A minibinder against ribosomal protein bS6

The target was bS6 from Eubacteriaceae, a protein of the small ribosomal subunit. Its site was a face of beta sheet where the hydrophobic Ile7, Ile9, Leu89 and Ile91 lay beside aromatic and charged residues and a loop bearing Tyr49.

Target sequence: MNSYETIIIFNPELTTEQVGESLEKIKTMISAKGELENVEEWGKRKLAYKIKNKFTEGYYVLVNYKGTNELLADLDHGFKISEDFVRHLTIKKEV

Starting binder, 74 residues: SEAEINLGLFRAFKKAAEKAKTKKERDYYVEQAVKYFKKMYRLQGGASKEVLLELMDLKIKFGNEAFDRQDTEN

The binder began with its third helix across this face, while Phe37 and Tyr41 of its second helix met target Ile91. Each variant was made from the working design, the best so far, and compared with it. All structures and binding effects were calculated, and only experiments could confirm them.

The first variant was Arg42Glu/Met56Gln. Binder Arg42, in the second helix, grazed target Glu94, while Met56, in the third, lay against target Ile7, Ile9, His88 and Leu89. Predicted binding was much weaker, and the pair was dropped. Gln56 kept only Ile9 and Leu89, and Glu42 rested against Glu94. A polar amide in a greasy patch and an acid beside another acid were both plausible costs.

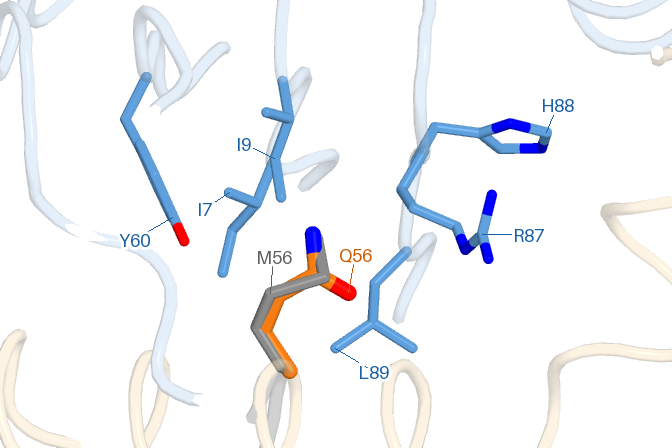
Met56Gln near target Ile7, Ile9, His88 and Leu89, with the old side chain gray, the new one orange and target residues blue. Here and below, any dashes link polar atoms that lie close in one sampled model; the text follows the consensus of the predictions, so the two can differ.

Leu52Lys changed a third-helix leucine that touched target Glu5 and Trp42. The variant ranked about level, so leucine stayed. Lys52 formed a salt bridge with Glu5 but left Trp42, and binder Tyr41 lost its packing against Glu5. The charge pair may simply have offset the lost packing.

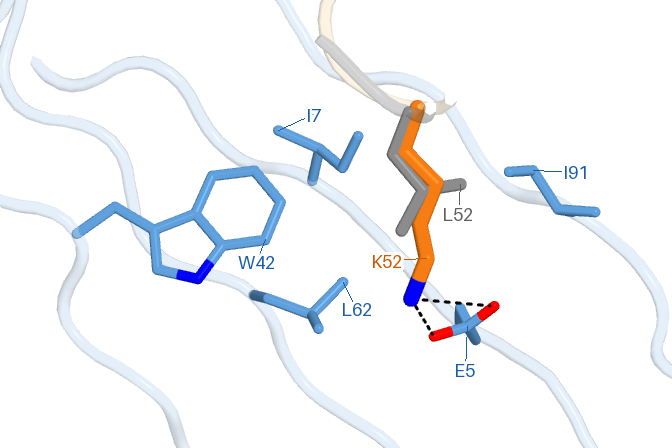
Leu52Lys among target Glu5, Ile7, Trp42, Leu62 and Ile91.

Leu55Thr/Met56Leu altered neighbors in the third helix, where Leu55 covered target Leu89 and Ile91 and Met56 reached the patch around Ile7 and Ile9. The calculation strongly disfavored the pair, and it was discarded. Thr55 lost Ile91, while Leu56 exchanged target His88 for Tyr60. Despite new contacts elsewhere, the shorter, branched side chains probably fitted less well, though neither could be blamed separately.

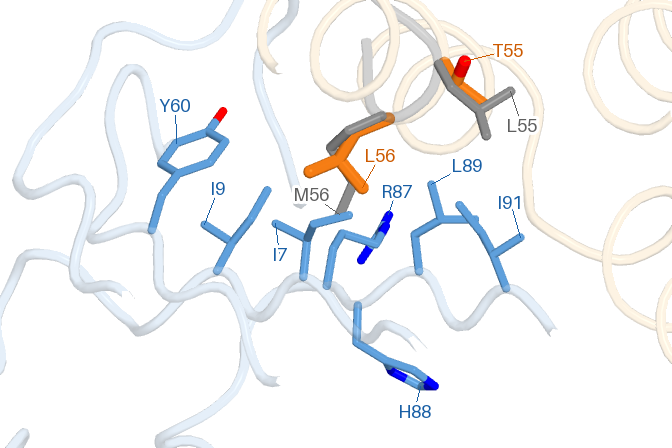
Leu55Thr/Met56Leu facing target Ile7, Ile9, Tyr60, His88, Leu89 and Ile91.

Met56Trp put a double ring in place of the flexible chain that contacted target Ile7, Ile9, His88 and Leu89. It ranked far lower and was not kept. The calculation could not place the complex reliably, so any crowding by the ring remained conjecture.

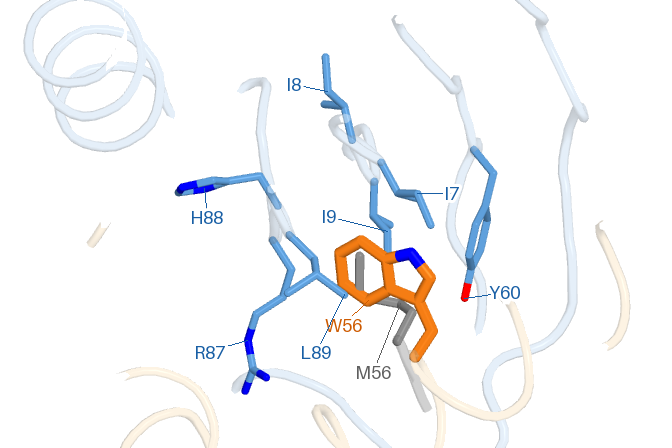
Met56Trp near target Ile7, Ile9, Tyr60, Arg87, His88 and Leu89.

Next came Leu55Asn, at the binder leucine spanning target Leu89 and Ile91. This was expected to hurt binding, and leucine remained. Asn55 only brushed those residues, and binder Lys59 lost its hydrogen bond to the backbone of target His88. A small polar group seemed a poor cover for hydrophobic surface.

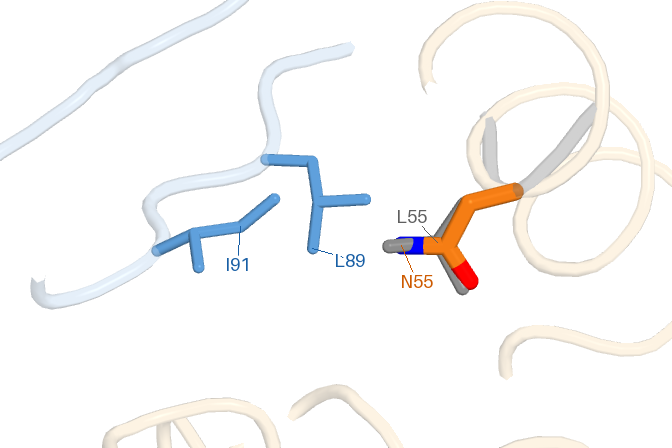
Leu55Asn opposite target Leu89 and Ile91.

Met56Tyr returned to the methionine lying between target Ile7, Ile9, His88 and Leu89. Predicted binding fell sharply, and the variant was set aside. Tyr56 kept those partners, added target Tyr60 and Arg87, and hydrogen bonded to the backbone of Arg87 and His88. However, the binder shifted and its Ile60 lost target Ile9, suggesting that the ring fitted only by displacing its surroundings.

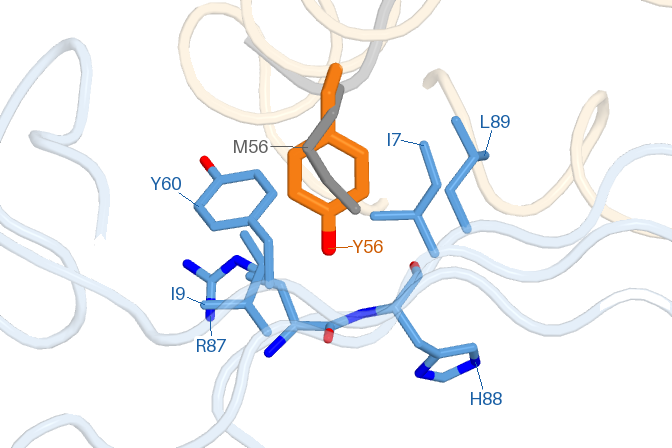
Met56Tyr with target Ile7, Ile9, Tyr60, Arg87, His88 and Leu89.

Leu52Lys/Lys59Gln combined replacements in the third helix. Leu52 met target Glu5 and Trp42, while Lys59 touched target Leu89 and bonded to the His88 backbone. The ranking was essentially unchanged, and neither was adopted. Lys52 again paired with Glu5, and Gln59 kept the His88 bond while adding hydrogen bonds to target Arg87. Lost packing, including binder Ile60 against target Ile9, may have cancelled these polar gains.

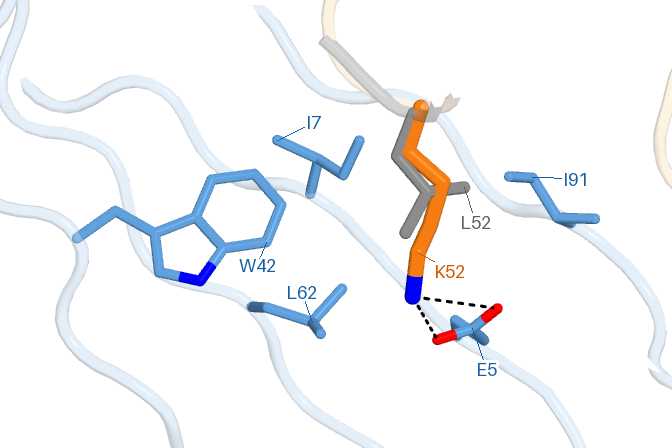
Leu52Lys, from Leu52Lys/Lys59Gln, beside target Glu5, Ile7, Trp42, Leu62 and Ile91.

Gln70Leu lay in the short strand near the binder's C terminus, where glutamine had no consistent contact with the target. Predicted binding was stronger, and this became the working design. Leu70 rested on target Leu89, and its backbone hydrogen bonded to that of target Thr90 and Lys92. The binder shifted, bringing its Leu52 against target Ile7 and Leu62, although Lys59 lost its bond to target His88. The hydrophobic side chain probably helped seat the strand along the edge of the target's sheet.

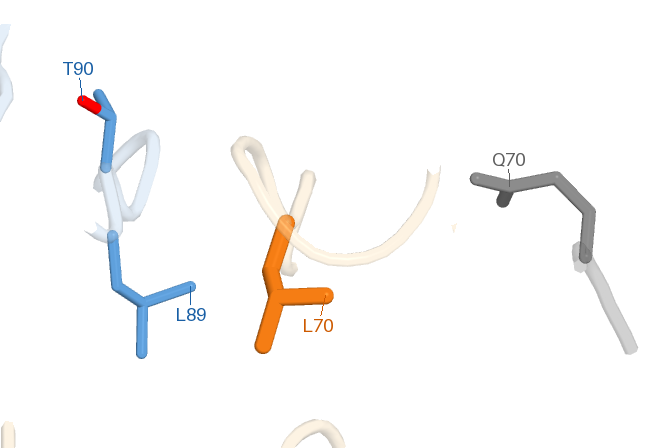
Gln70Leu near target Leu89 and Thr90, with the old binder laid onto the new pose.

Lys59Ser/Lys61Asn replaced third-helix lysines, the first now touching target His88 and Leu89, the second target Tyr49. The calculation showed no real preference, so both lysines stayed. Ser59 hydrogen bonded to target Arg87, and Asn61 still met Tyr49. The binder's tail gained hydrogen bonds, but its Leu70 lost target Leu89, which looked like an even trade.

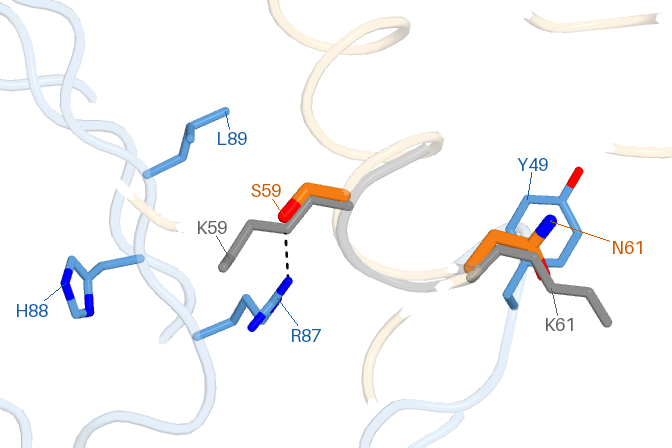
Lys59Ser/Lys61Asn with target Tyr49, Arg87, His88 and Leu89.

Met56Trp was then tried in the design carrying Leu70, where methionine still touched target Ile7, Ile9, His88 and Leu89. It ranked far worse and was dropped. Trp56 retained those contacts, reached target Arg87 and hydrogen bonded to target Tyr60. Elsewhere, binder Glu18 lost its bond to target Tyr49, and binder Leu52 left target Leu62. As with tyrosine, bulk here appeared to disturb the wider fit.

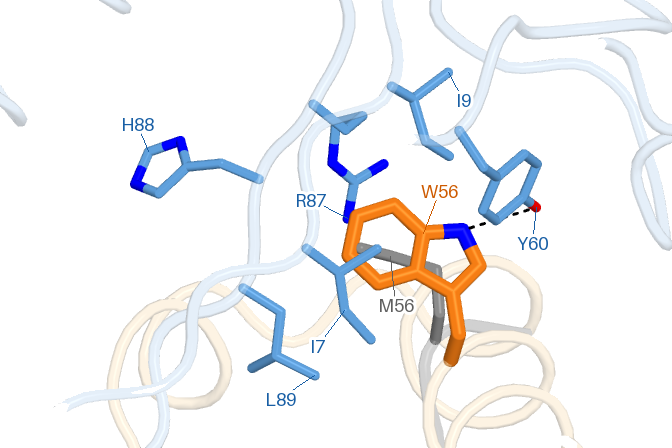
Met56Trp in the Leu70 design, amid target Ile7, Ile9, Tyr60, Arg87, His88 and Leu89.

Arg69His/Thr72Ile flanked binder Leu70. Arg69, in the strand, touched target Leu72, and Thr72, in the following loop, hydrogen bonded to the backbone of target Lys92. The calculation favored this pair, and both joined the working design. His69 hydrogen bonded to target Asp76 and contacted Thr90. Ile72 kept the backbone pairing with Lys92 while lying against target Ile91 and Glu94, and binder Asp71 also met Lys92. Either replacement, or both, could have secured the strand.

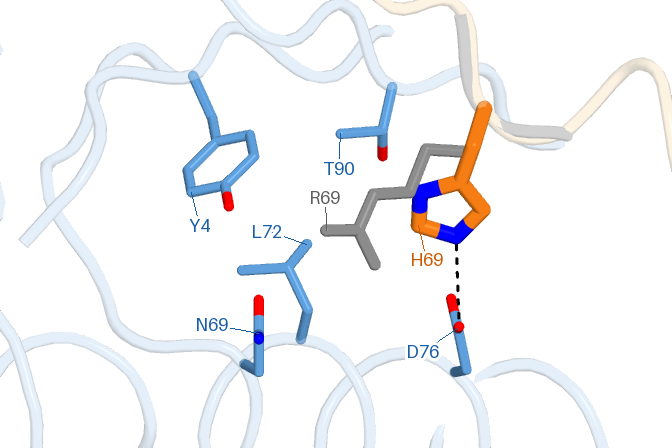
Arg69His, from Arg69His/Thr72Ile, near target Leu72, Asp76 and Thr90.

Lys49Arg changed a third-helix residue lying against target Trp42 and close to the positive target Arg45. Predicted binding was about the same, and lysine was retained. Arg49 added a hydrogen bond to the Trp42 backbone, while binder Ile72 lost target Glu94. The like charges remained neighbors, which perhaps limited any benefit.

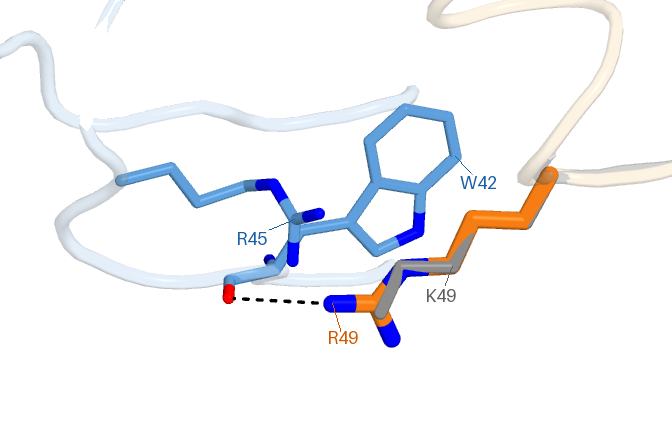
Lys49Arg beside target Trp42 and Arg45.

In Arg42Glu/Asp68Glu, binder Arg42 had been resting against target Glu94. Asp68, just before the binder's strand, had touched target His88 and paired with the Thr90 backbone. The pair was expected to hurt binding greatly and was not taken forward. Glu42 placed a negative charge beside Glu94, Glu68 held no lasting contact, and binder His69 lost its bond to target Asp76. Repulsion and a loosened strand were both possible causes. Both variants containing Arg42Glu fared badly, but neither isolated it.

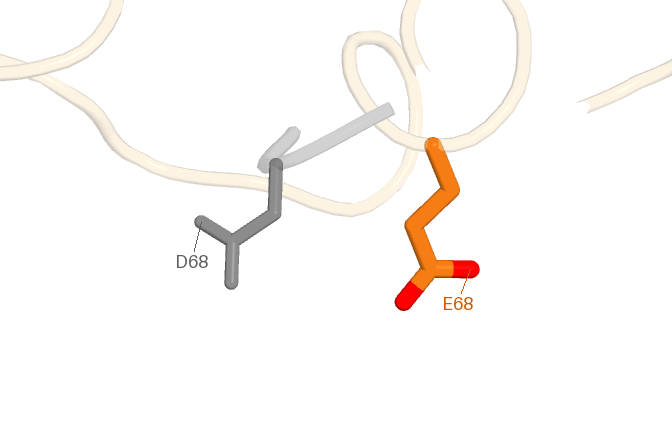
Asp68Glu, with the old binder laid onto the new pose and no target residue close enough to be drawn.

Lys61Tyr placed an aromatic ring where the binder's lysine leaned on target Tyr49. Predicted binding was far weaker, so lysine stayed. Tyr61 still touched Tyr49, while binder Lys59, His69 and Ile72 each lost some packing. The local contacts did not explain so large a decline.

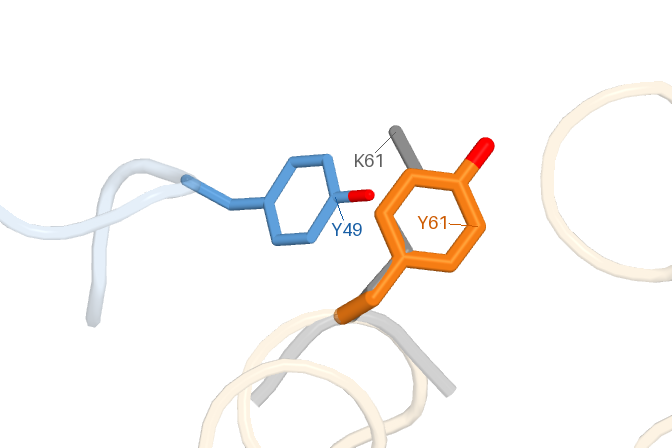
Lys61Tyr next to target Tyr49.

Leu55Trp enlarged a binder residue that now contacted just Leu89 on the target. This variant ranked much lower and was discarded. Trp55 touched target Ile91 instead, binder Leu52 lost target Ile7 and Leu62, and binder Asp68 lost target His88. The ring may have propped the helix away from the sheet.

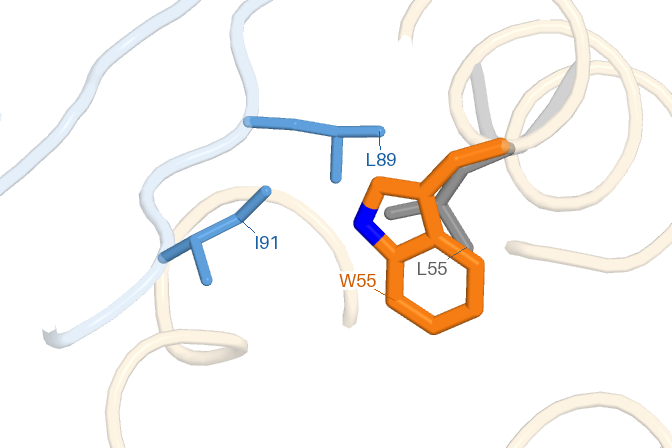
Leu55Trp opposite target Leu89 and Ile91.

Leu52Phe/Leu55Ile changed the binder leucine touching target Ile7, Trp42 and Leu62, together with the one on target Leu89. The calculation disfavored the combination, and both leucines remained. Phe52 gained target Glu5 and Ile91 but lost Leu62, while Ile55 kept Leu89. The ring may have fitted less snugly, or isoleucine's branching near the backbone may have suited the helix less well.

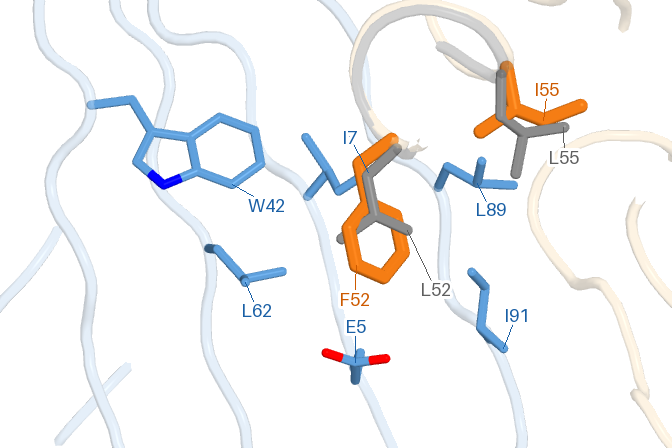
Leu52Phe/Leu55Ile with target Glu5, Ile7, Trp42, Leu62, Leu89 and Ile91.

The best design overall carried Arg69His/Gln70Leu/Thr72Ile. It ranked far higher than the starting binder, and its interface was predicted with confidence.

Final sequence: SEAEINLGLFRAFKKAAEKAKTKKERDYYVEQAVKYFKKMYRLQGGASKEVLLELMDLKIKFGNEAFDHLDIEN

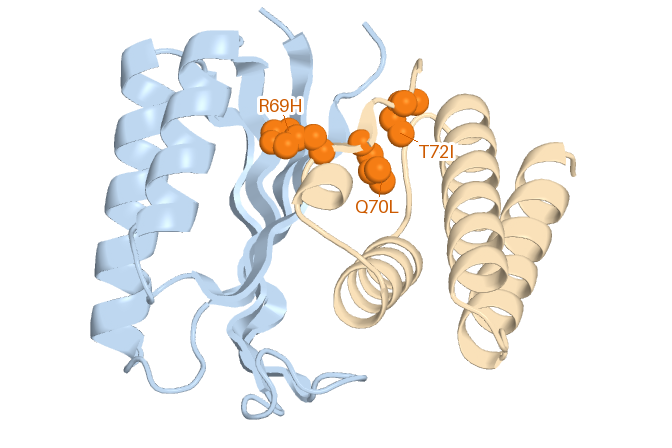
The whole final complex, with the target pale blue, the binder pale orange and side chains that differ from the start as orange spheres.

Taken together, the predictions favored a binder that covered the target's hydrophobic sheet with medium-sized side chains. Methionine was preferred at binder position 56, over target Ile7, Ile9 and Leu89, and leucine at 55, against Leu89. Aromatic rings at 56 were strongly disfavored even when they added contacts, and position 55 did worse with either a small amide or a bulky ring. Binder Phe37, Tyr41, Leu53 and Ile60 supplied further packing but were never varied.

The predicted gains came from the binder's C-terminal strand, paired with the backbone of target Thr90 and Lys92. Leucine was favored at 70, and histidine at 69 together with isoleucine at 72, reaching target Asp76 and Ile91 respectively. Binder positions 49, 52 and 59 tolerated some polar alternatives, but their new hydrogen bonds and salt bridges brought no clear predicted gain. The calculations argued against tyrosine at 61 and, less certainly, against an acid at 42 beside target Glu94 or a longer side chain at 68.